Redesigning a nanobody against a FimD/PapC C-terminal domain

The target is a FimD/PapC C-terminal domain-containing protein from Vitreoscilla massiliensis, possibly just one domain of it: MAPYSGAAVKVKFETKRGYPVLISLAPEVSLPLGAEVLDENNEVVGMVGQGNQLYVRVSKVQGVLRIANAACKIVYDISDVSEQDQLIRLRGVCRNEEA

The binder is a nanobody of 119 residues that starts as: QVQLVESGGGLVQAGGSLRLSCTASGRISGIIILAWFRQAPGKEREFLATVVPEDDSTYYMDSVKGRFTISRDKGKNTVYLQMDSLKPEDTAVYYCTALDLSDGFRLYWGQGTQVTVSS

In silico complex, binder last:
């Protein structure tokens, strides 16, 4: 039984793509539990969980995330993380958006 | 793999109350966050309230705190949004959302239920 067809990827990608990442922020940051986490395209990629943890699924190995309803942007980089089926765990820094 | 169905929307006069329900089905054992959102015509979607199934912790946005209450019936896999002291500004389609650990943090959304508050 052939396990996969690597080079002949179909015109539509119906697989679960992306990297699941758990991003932990400093405890002094106050985030709305359940708020959406958005990528640079304003696509929802995850949600704020308990303990200032962001549960996200990202498609790029680096980028910027924004938390809806909060002045918080997070730069992430997973390019040097092991490429297993495991959850990627990072520490993040919440950077305020300024005028 | 997770299906969410909202119900309980309708037409209500200002000052009135409604209770929305959201029933989850399918592979629901991985759900770690249940939330309510709403979207008024021409507006961006607005987060309202969250409940954590594991310990029933809740969070509310200031715009609805004191008026809306999120709760669960674990036996029915149902989350509720009790909405009191409704205002015309609460008119929107209300959506239930689930964050599921299965499949690496997949988000699921219901189809929405319309709430219309007349003055």
């Amino acid at each position: 039984m052939a396990p996969y067809s690597g080079a002949a990827v179909k015109v539509k990608f119906e697989t679960k793509r992306g990297y699941p990442v758990l991003i932990s922020l400093a405890p002094e940051v106050s985030l709305p539990l359940g708020a959406e986490v958005l990528d640079e395209n304003n696509e929802v990629v995850g949600m704020v969980g308990q303990g200032n943890q962001l549960y996200v699924r990202v498609s790029k190995v680096q980028g910027v995330l924004r938390i809806a309803n909060a002045a918080c942007k997070i730069v992430y980089d997973i390019s040097d993380v092991s490429e297993q089926d495991q959850l990627i765990r990072l520490r993040g820094v919440c950077r305020n958006e300024e005028a | 793999q997770v299906q969410l169905v909202e119900s309980g929307g309708g037409l209500v006069q200002a000052g009135g109350s409604l209770r929305l329900s959201c029933t989850a089905s399918g592979r629901i054992s991985g759900i770690i966050i249940l939330a309510w959102f709403r979207q008024a015509p021409g507006k961006e979607r607005e987060f309202l309230a969250t409940v954590v199934p594991e310990d029933d912790s809740t969070y509310y946005m200031d715009s609805v705190k004191g008026r809306f209450t999120i709760s669960r019936d674990k036996g029915k896999n149902t989350v509720y949004l009790q909405m009191d002291s409704l205002k015309p500004e609460d008119t929107a389609v209300y959506y239930c959302t689930a964050l599921d650990l299965s499949d690496g943090f997949r988000l699921y959304w219901g189809q929405g239920t319309q709430v219309t508050v007349s003055s």

Residues are numbered sequentially along each chain, not by an antibody scheme. Every structure and effect described here comes from calculation, with no experiment behind it.

The site lies mostly on the target's strands, at P20 to L22, G34 to E36, G46 to Q50 and Y55 to R57, with loop residues such as P32, L33, V44 and L87 alongside. The nanobody meets it with all three CDR loops and part of its framework. Framework F47 lies against target L33, G34 and A35, F37 against target E36 and M47, and R45 forms a salt bridge with target E36. Each round alters the working design, the best so far, and is compared with it.

What happens with Y59->L, in the binder's CDR2? Result: the variant is predicted to bind more weakly. Y59 rests against target P32 and L33, and with leucine the calculation finds no reliable placement for the nanobody. Aromatic rings stack well on proline, so being hydrophobic may not be enough here.

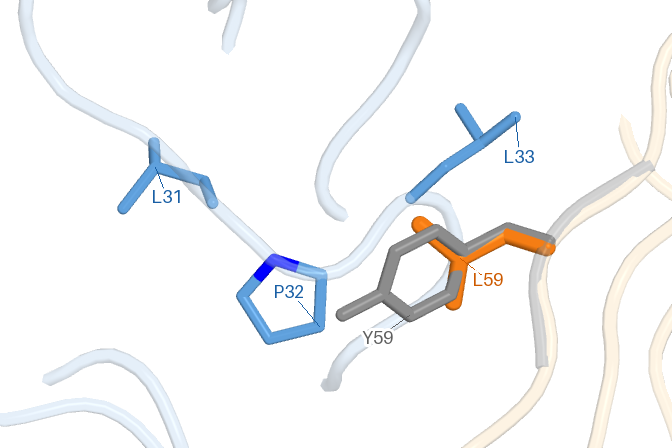
Y59->L near target L31, P32 and L33, overlaid on the earlier pose, with the old side chain gray, the new one orange and target residues blue. These views use one predicted model apiece and draw its polar contacts as dashes; the text goes by what most predictions agree on, which may be fewer bonds.

How does the binder respond to Y59->I together with F105->Y in CDR3? Result: predicted affinity is lower. Isoleucine removes the ring beside target P32, while tyrosine brings a hydroxyl to the largely nonpolar patch that F105 occupies, formed by target P20, V21, L22, Y55, V56 and L87. Either could be costly, and with no trustworthy model of the complex we cannot divide the blame.

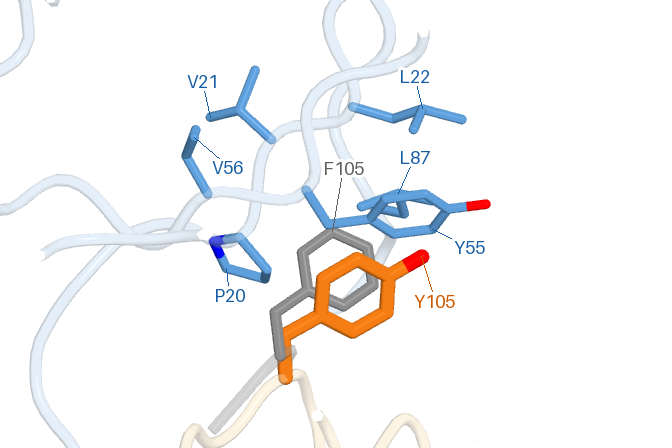
F105->Y overlaid on the earlier pose, with target P20, V21, L22, Y55, V56 and L87.

What about Y59->G paired with L107->N in CDR3? Result: the pair is disfavored by the calculation. Glycine leaves no side chain to cover target P32 and L33, and asparagine puts a polar amide where L107 lies against target V44, G46 and M47. Both plausibly give up nonpolar packing, but the binding geometry is uncertain and the two effects cannot be separated.

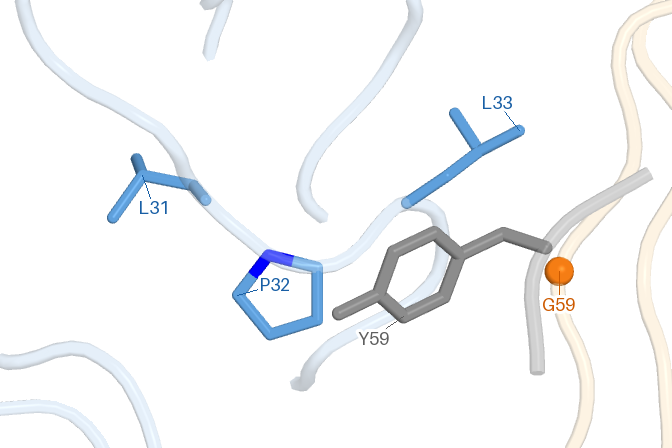
Y59->G beside target L31, P32 and L33.

What does R106->F do in CDR3? Result: the swap is predicted to be deleterious. R106 only grazes target K16, yet the phenylalanine variant has no dependable pose. So faint a contact does not explain the loss; perhaps a flexible, polar side chain suits this part of the loop better than a hydrophobic ring.

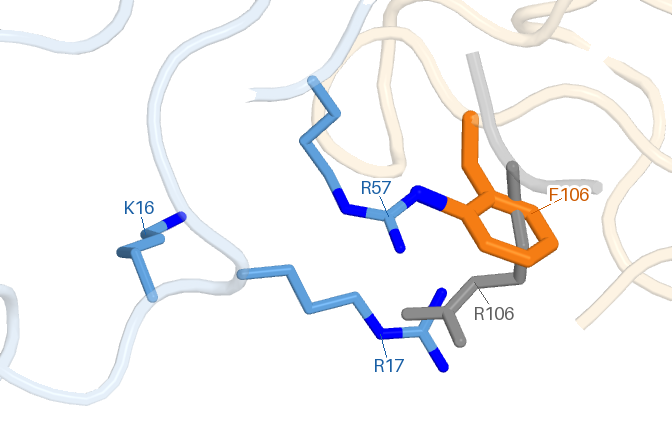
R106->F with target K16, R17 and R57.

How does G104->N, in the same loop, fare? Result: the modelled interface deteriorates. G104 hydrogen-bonds to target R57 through its backbone, and the asparagine variant cannot be placed with confidence. Asparagine has the same backbone atoms, so the likelier trouble is that its side chain lacks room or that the loop needs glycine's freedom to bend.

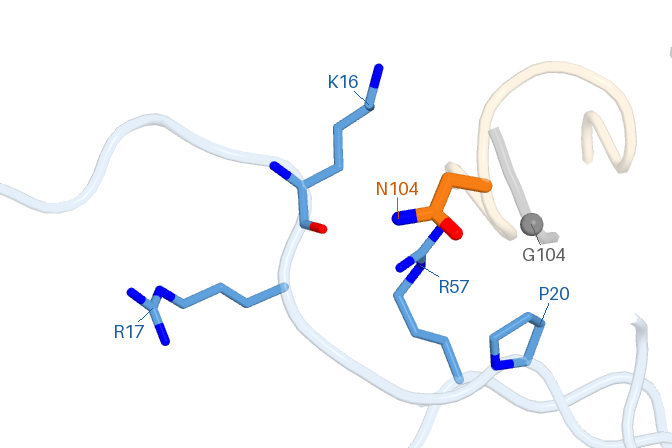
G104->N overlaid on the earlier pose, with target K16, R17, P20 and R57.

Back in CDR2, what comes of Y59->S? Result: predicted affinity falls. Serine keeps a hydroxyl but cannot reach across target P32 and L33 as tyrosine does, and again no clear pose emerges. Taken with the leucine variant, this suggests that the broad ring is what matters. The starting sequence remains the working design.

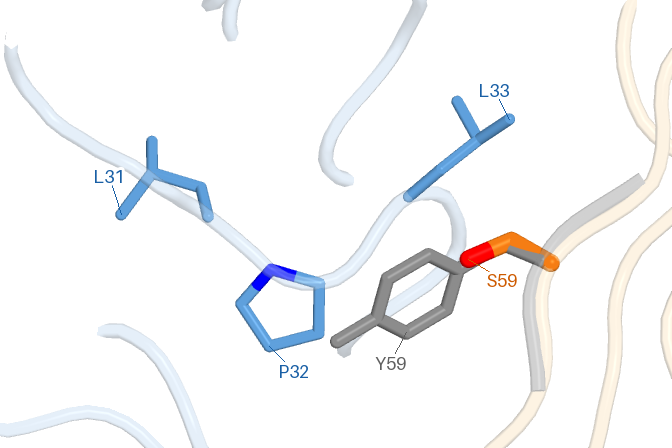
Y59->S overlaid on the earlier pose, with target L31, P32 and L33.

What if S57->T in CDR2 is combined with D103->S in CDR3? Result: the variant is predicted to bind much more tightly, and both swaps enter the working design. Binder T57 keeps the hydrogen bond that serine made to target Q50 and adds a methyl group, which may steady it. D103 had a backbone hydrogen bond to target R57, whereas S103 only brushes that residue in this model. These contacts do not account for so large a gain, and neither swap can take the credit alone.

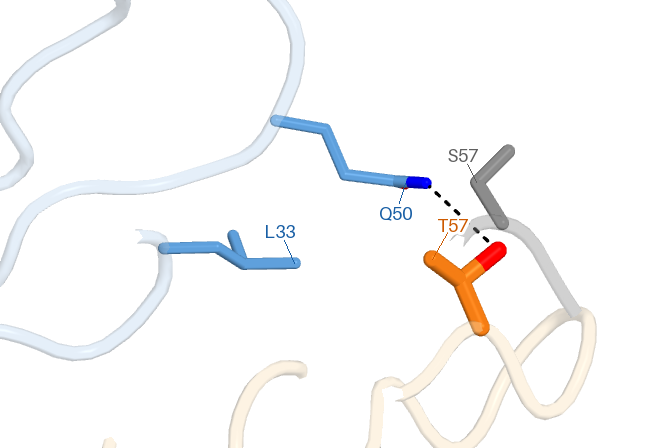
S57->T with target L33 and Q50.

What follows from I32->L in CDR1? Result: predicted affinity is far lower. Leucine still lies against target Y55, as isoleucine did, but elsewhere the hydrogen bond from binder D55 to target Q50 disappears. The two side chains differ only in where they branch, so we may infer that exact shape here helps position the neighboring CDR2.

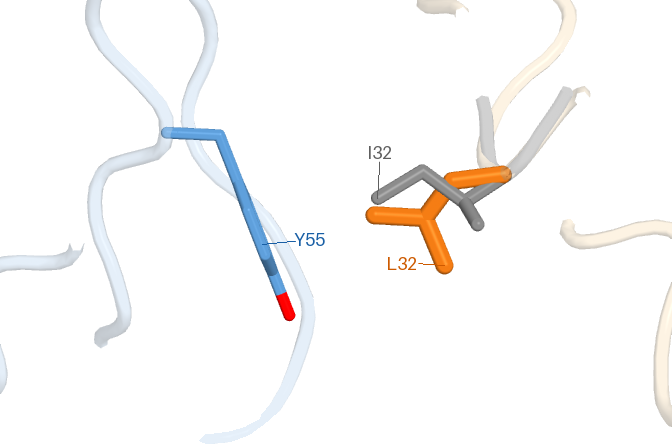
I32->L with target Y55.

And I32->S at the same position? Result: the swap is strongly disfavored by the calculation. Where isoleucine meets the ring of target Y55, serine makes no lasting contact with the target. It is probably too short and too polar for the job. Together, the two variants suggest that this position needs both nonpolar bulk and a particular shape.

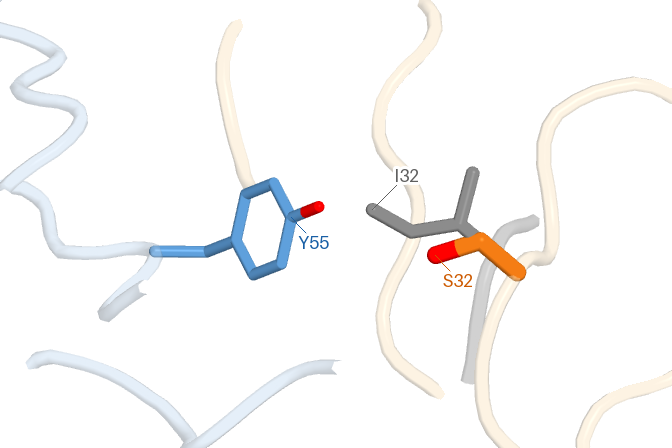
I32->S with target Y55.

What is the effect of T57->L in the binder's CDR2? Result: the modelled interface deteriorates sharply. Leucine still touches target Q50, but it has no hydroxyl, and the hydrogen bond is gone. A glutamine amide is well served by a polar partner, and simple packing appears to be a poor substitute.

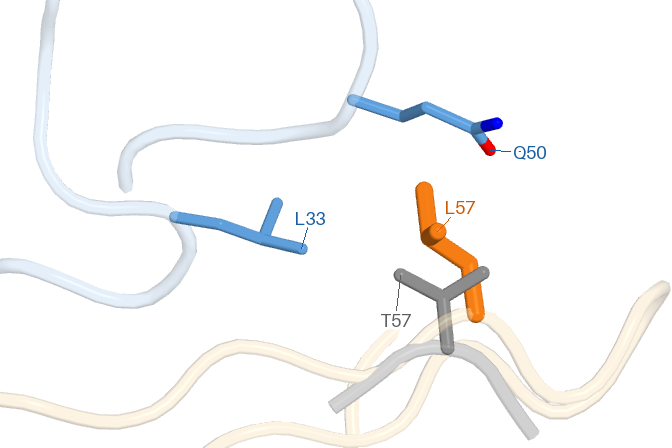
T57->L with target L33 and Q50.

How does a charge reversal in CDR2, E54->K, turn out? Result: it is predicted to be beneficial, and K54 joins the working design. Neither glutamate nor lysine makes steady contact with the target, so the contacts offer no explanation. Longer-range electrostatics or a change in the loop's preferred shape is possible, but either is conjecture.

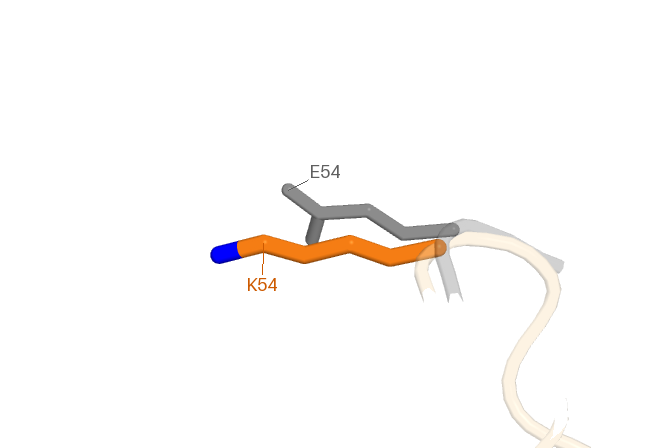
E54->K, with no target residue near enough to be drawn.

What does S103->E bring to CDR3? Result: the swap is predicted to be neutral, and serine stays. In the current working design S103 makes a backbone hydrogen bond to target R57, and glutamate makes the same one, which fits a contact that needs no particular side chain. Around it, binder L101 comes to rest on target Y55 and binder R106 no longer sits close to the like charge of target R57, but F105 loses touch with target L22. These gains and losses may roughly cancel.

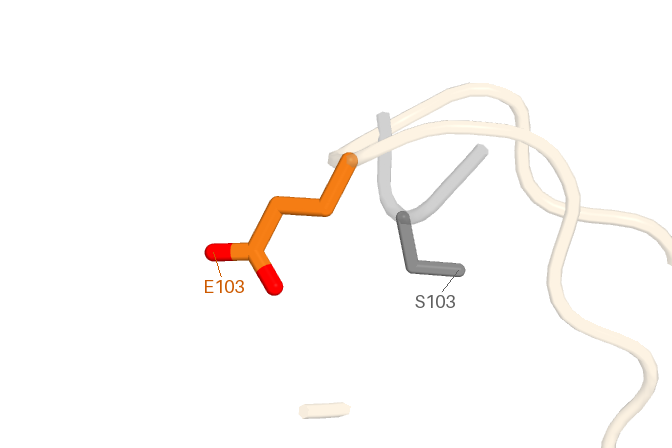
S103->E, with no target residue near enough to be drawn.

What happens when I32->N in CDR1 comes with R106->W in CDR3? Result: the variant is predicted to bind far more weakly. Asparagine replaces the nonpolar partner of target Y55, while tryptophan removes a positive charge near target R57 but adds a bulky ring. No credible pose is found. Both positions have already suffered from single swaps, so either change or both could be responsible.

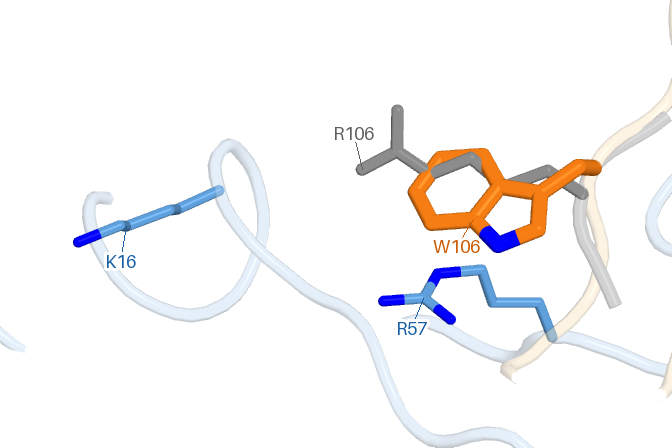
R106->W overlaid on the earlier pose, with target K16 and R57.

Where do D55->S in CDR2 and F105->L in CDR3 lead? Result: the pair is disfavored by the calculation. Binder S55 preserves aspartate's hydrogen bond to target Q50. L105 still meets target P20, Y55, V56 and L87, but no longer reaches V21 and L22. A smaller side chain underfilling the patch is the more visible explanation, though the loss of aspartate's charge may also contribute.

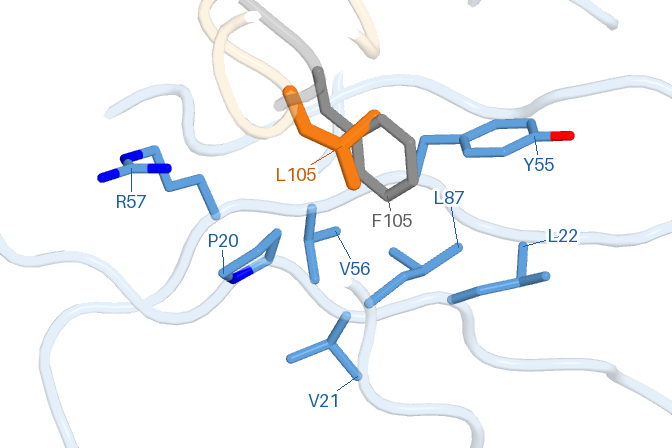
F105->L with target P20, V21, L22, Y55, V56, R57 and L87.

How does L101->S in CDR3 compare? Result: the modelled interface improves, and S101 is carried into the working design. Neither leucine nor serine holds a steady contact with the target, but new packing appears elsewhere: binder I33 on target Y55, L99 on target G46, and L107 on target V44. Exchanging an unengaged hydrophobic side chain for a small polar one may let the loops settle closer to the surface.

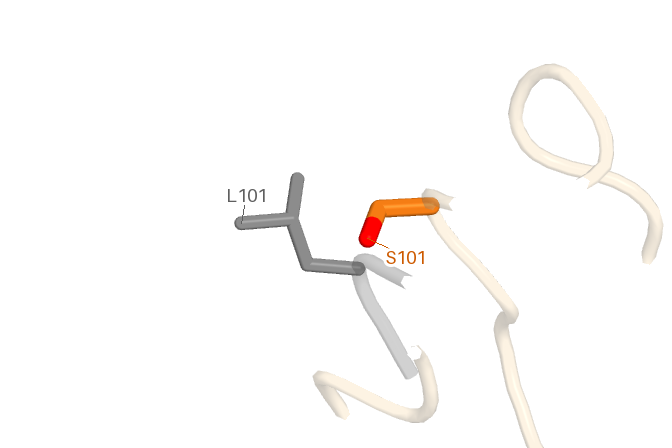
L101->S, with no target residue near enough to be drawn.

What does the calculation make of T57->W in the binder's CDR2? Result: predicted affinity drops steeply, and threonine stays. T57 hydrogen-bonds to target Q50, while the tryptophan variant yields no reliable complex. The large indole probably cannot fit where the small hydroxyl does. Like the leucine variant, this points to a compact polar residue here.

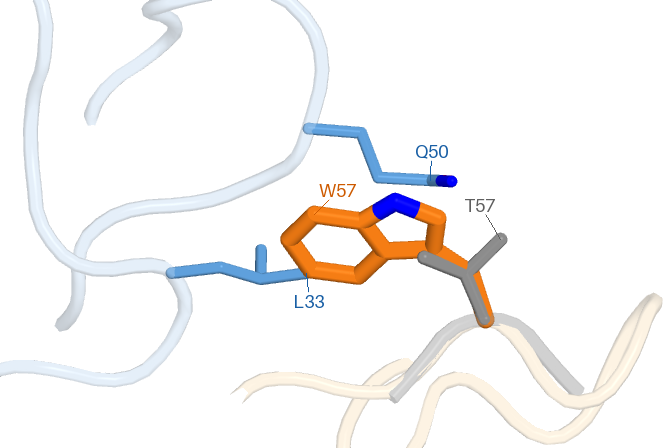
T57->W overlaid on the earlier pose, with target L33 and Q50.

The best design overall carries E54->K, S57->T, D103->S and L101->S. It is predicted to bind much more tightly than the starting nanobody, and its interface is modelled with confidence. Its sequence is: QVQLVESGGGLVQAGGSLRLSCTASGRISGIIILAWFRQAPGKEREFLATVVPKDDTTYYMDSVKGRFTISRDKGKNTVYLQMDSLKPEDTAVYYCTALDSSSGFRLYWGQGTQVTVSS

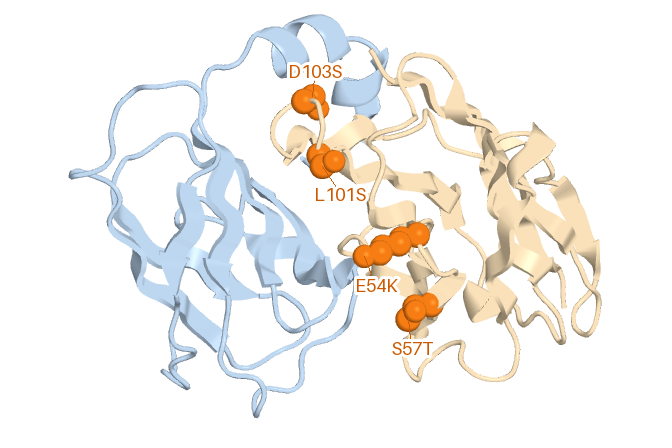
The whole final complex, with the target pale blue, the binder pale orange and the side chains that differ from the start as orange spheres.

So what does this target want from a binder? The predictions favor well-fitted nonpolar side chains over its strands and adjoining loops: isoleucine at binder position 32 against target Y55, and tyrosine at 59 over target P32 and L33. They also support F105 in the patch around target P20, L22 and V56, and L107 by target V44 and M47, although those two were only changed in pairs. Binder I33, F37, F47, T50, V52 and L99 and the R45 salt bridge complete the core of the modelled interface, but were never varied.

At the polar spots, the predictions favor small hydrogen-bonding partners for target Q50, here binder D55 and T57, and glycine at 104 to present its backbone to target R57. Position 103 accepts serine or glutamate about equally, and away from direct contact, lysine at 54 and serine at 101 are preferred. What the calculations advise against is reshaping or shrinking I32, removing the ring of Y59, putting a bulky hydrophobic residue at 57, giving position 104 an asparagine side chain, or replacing R106 with an aromatic.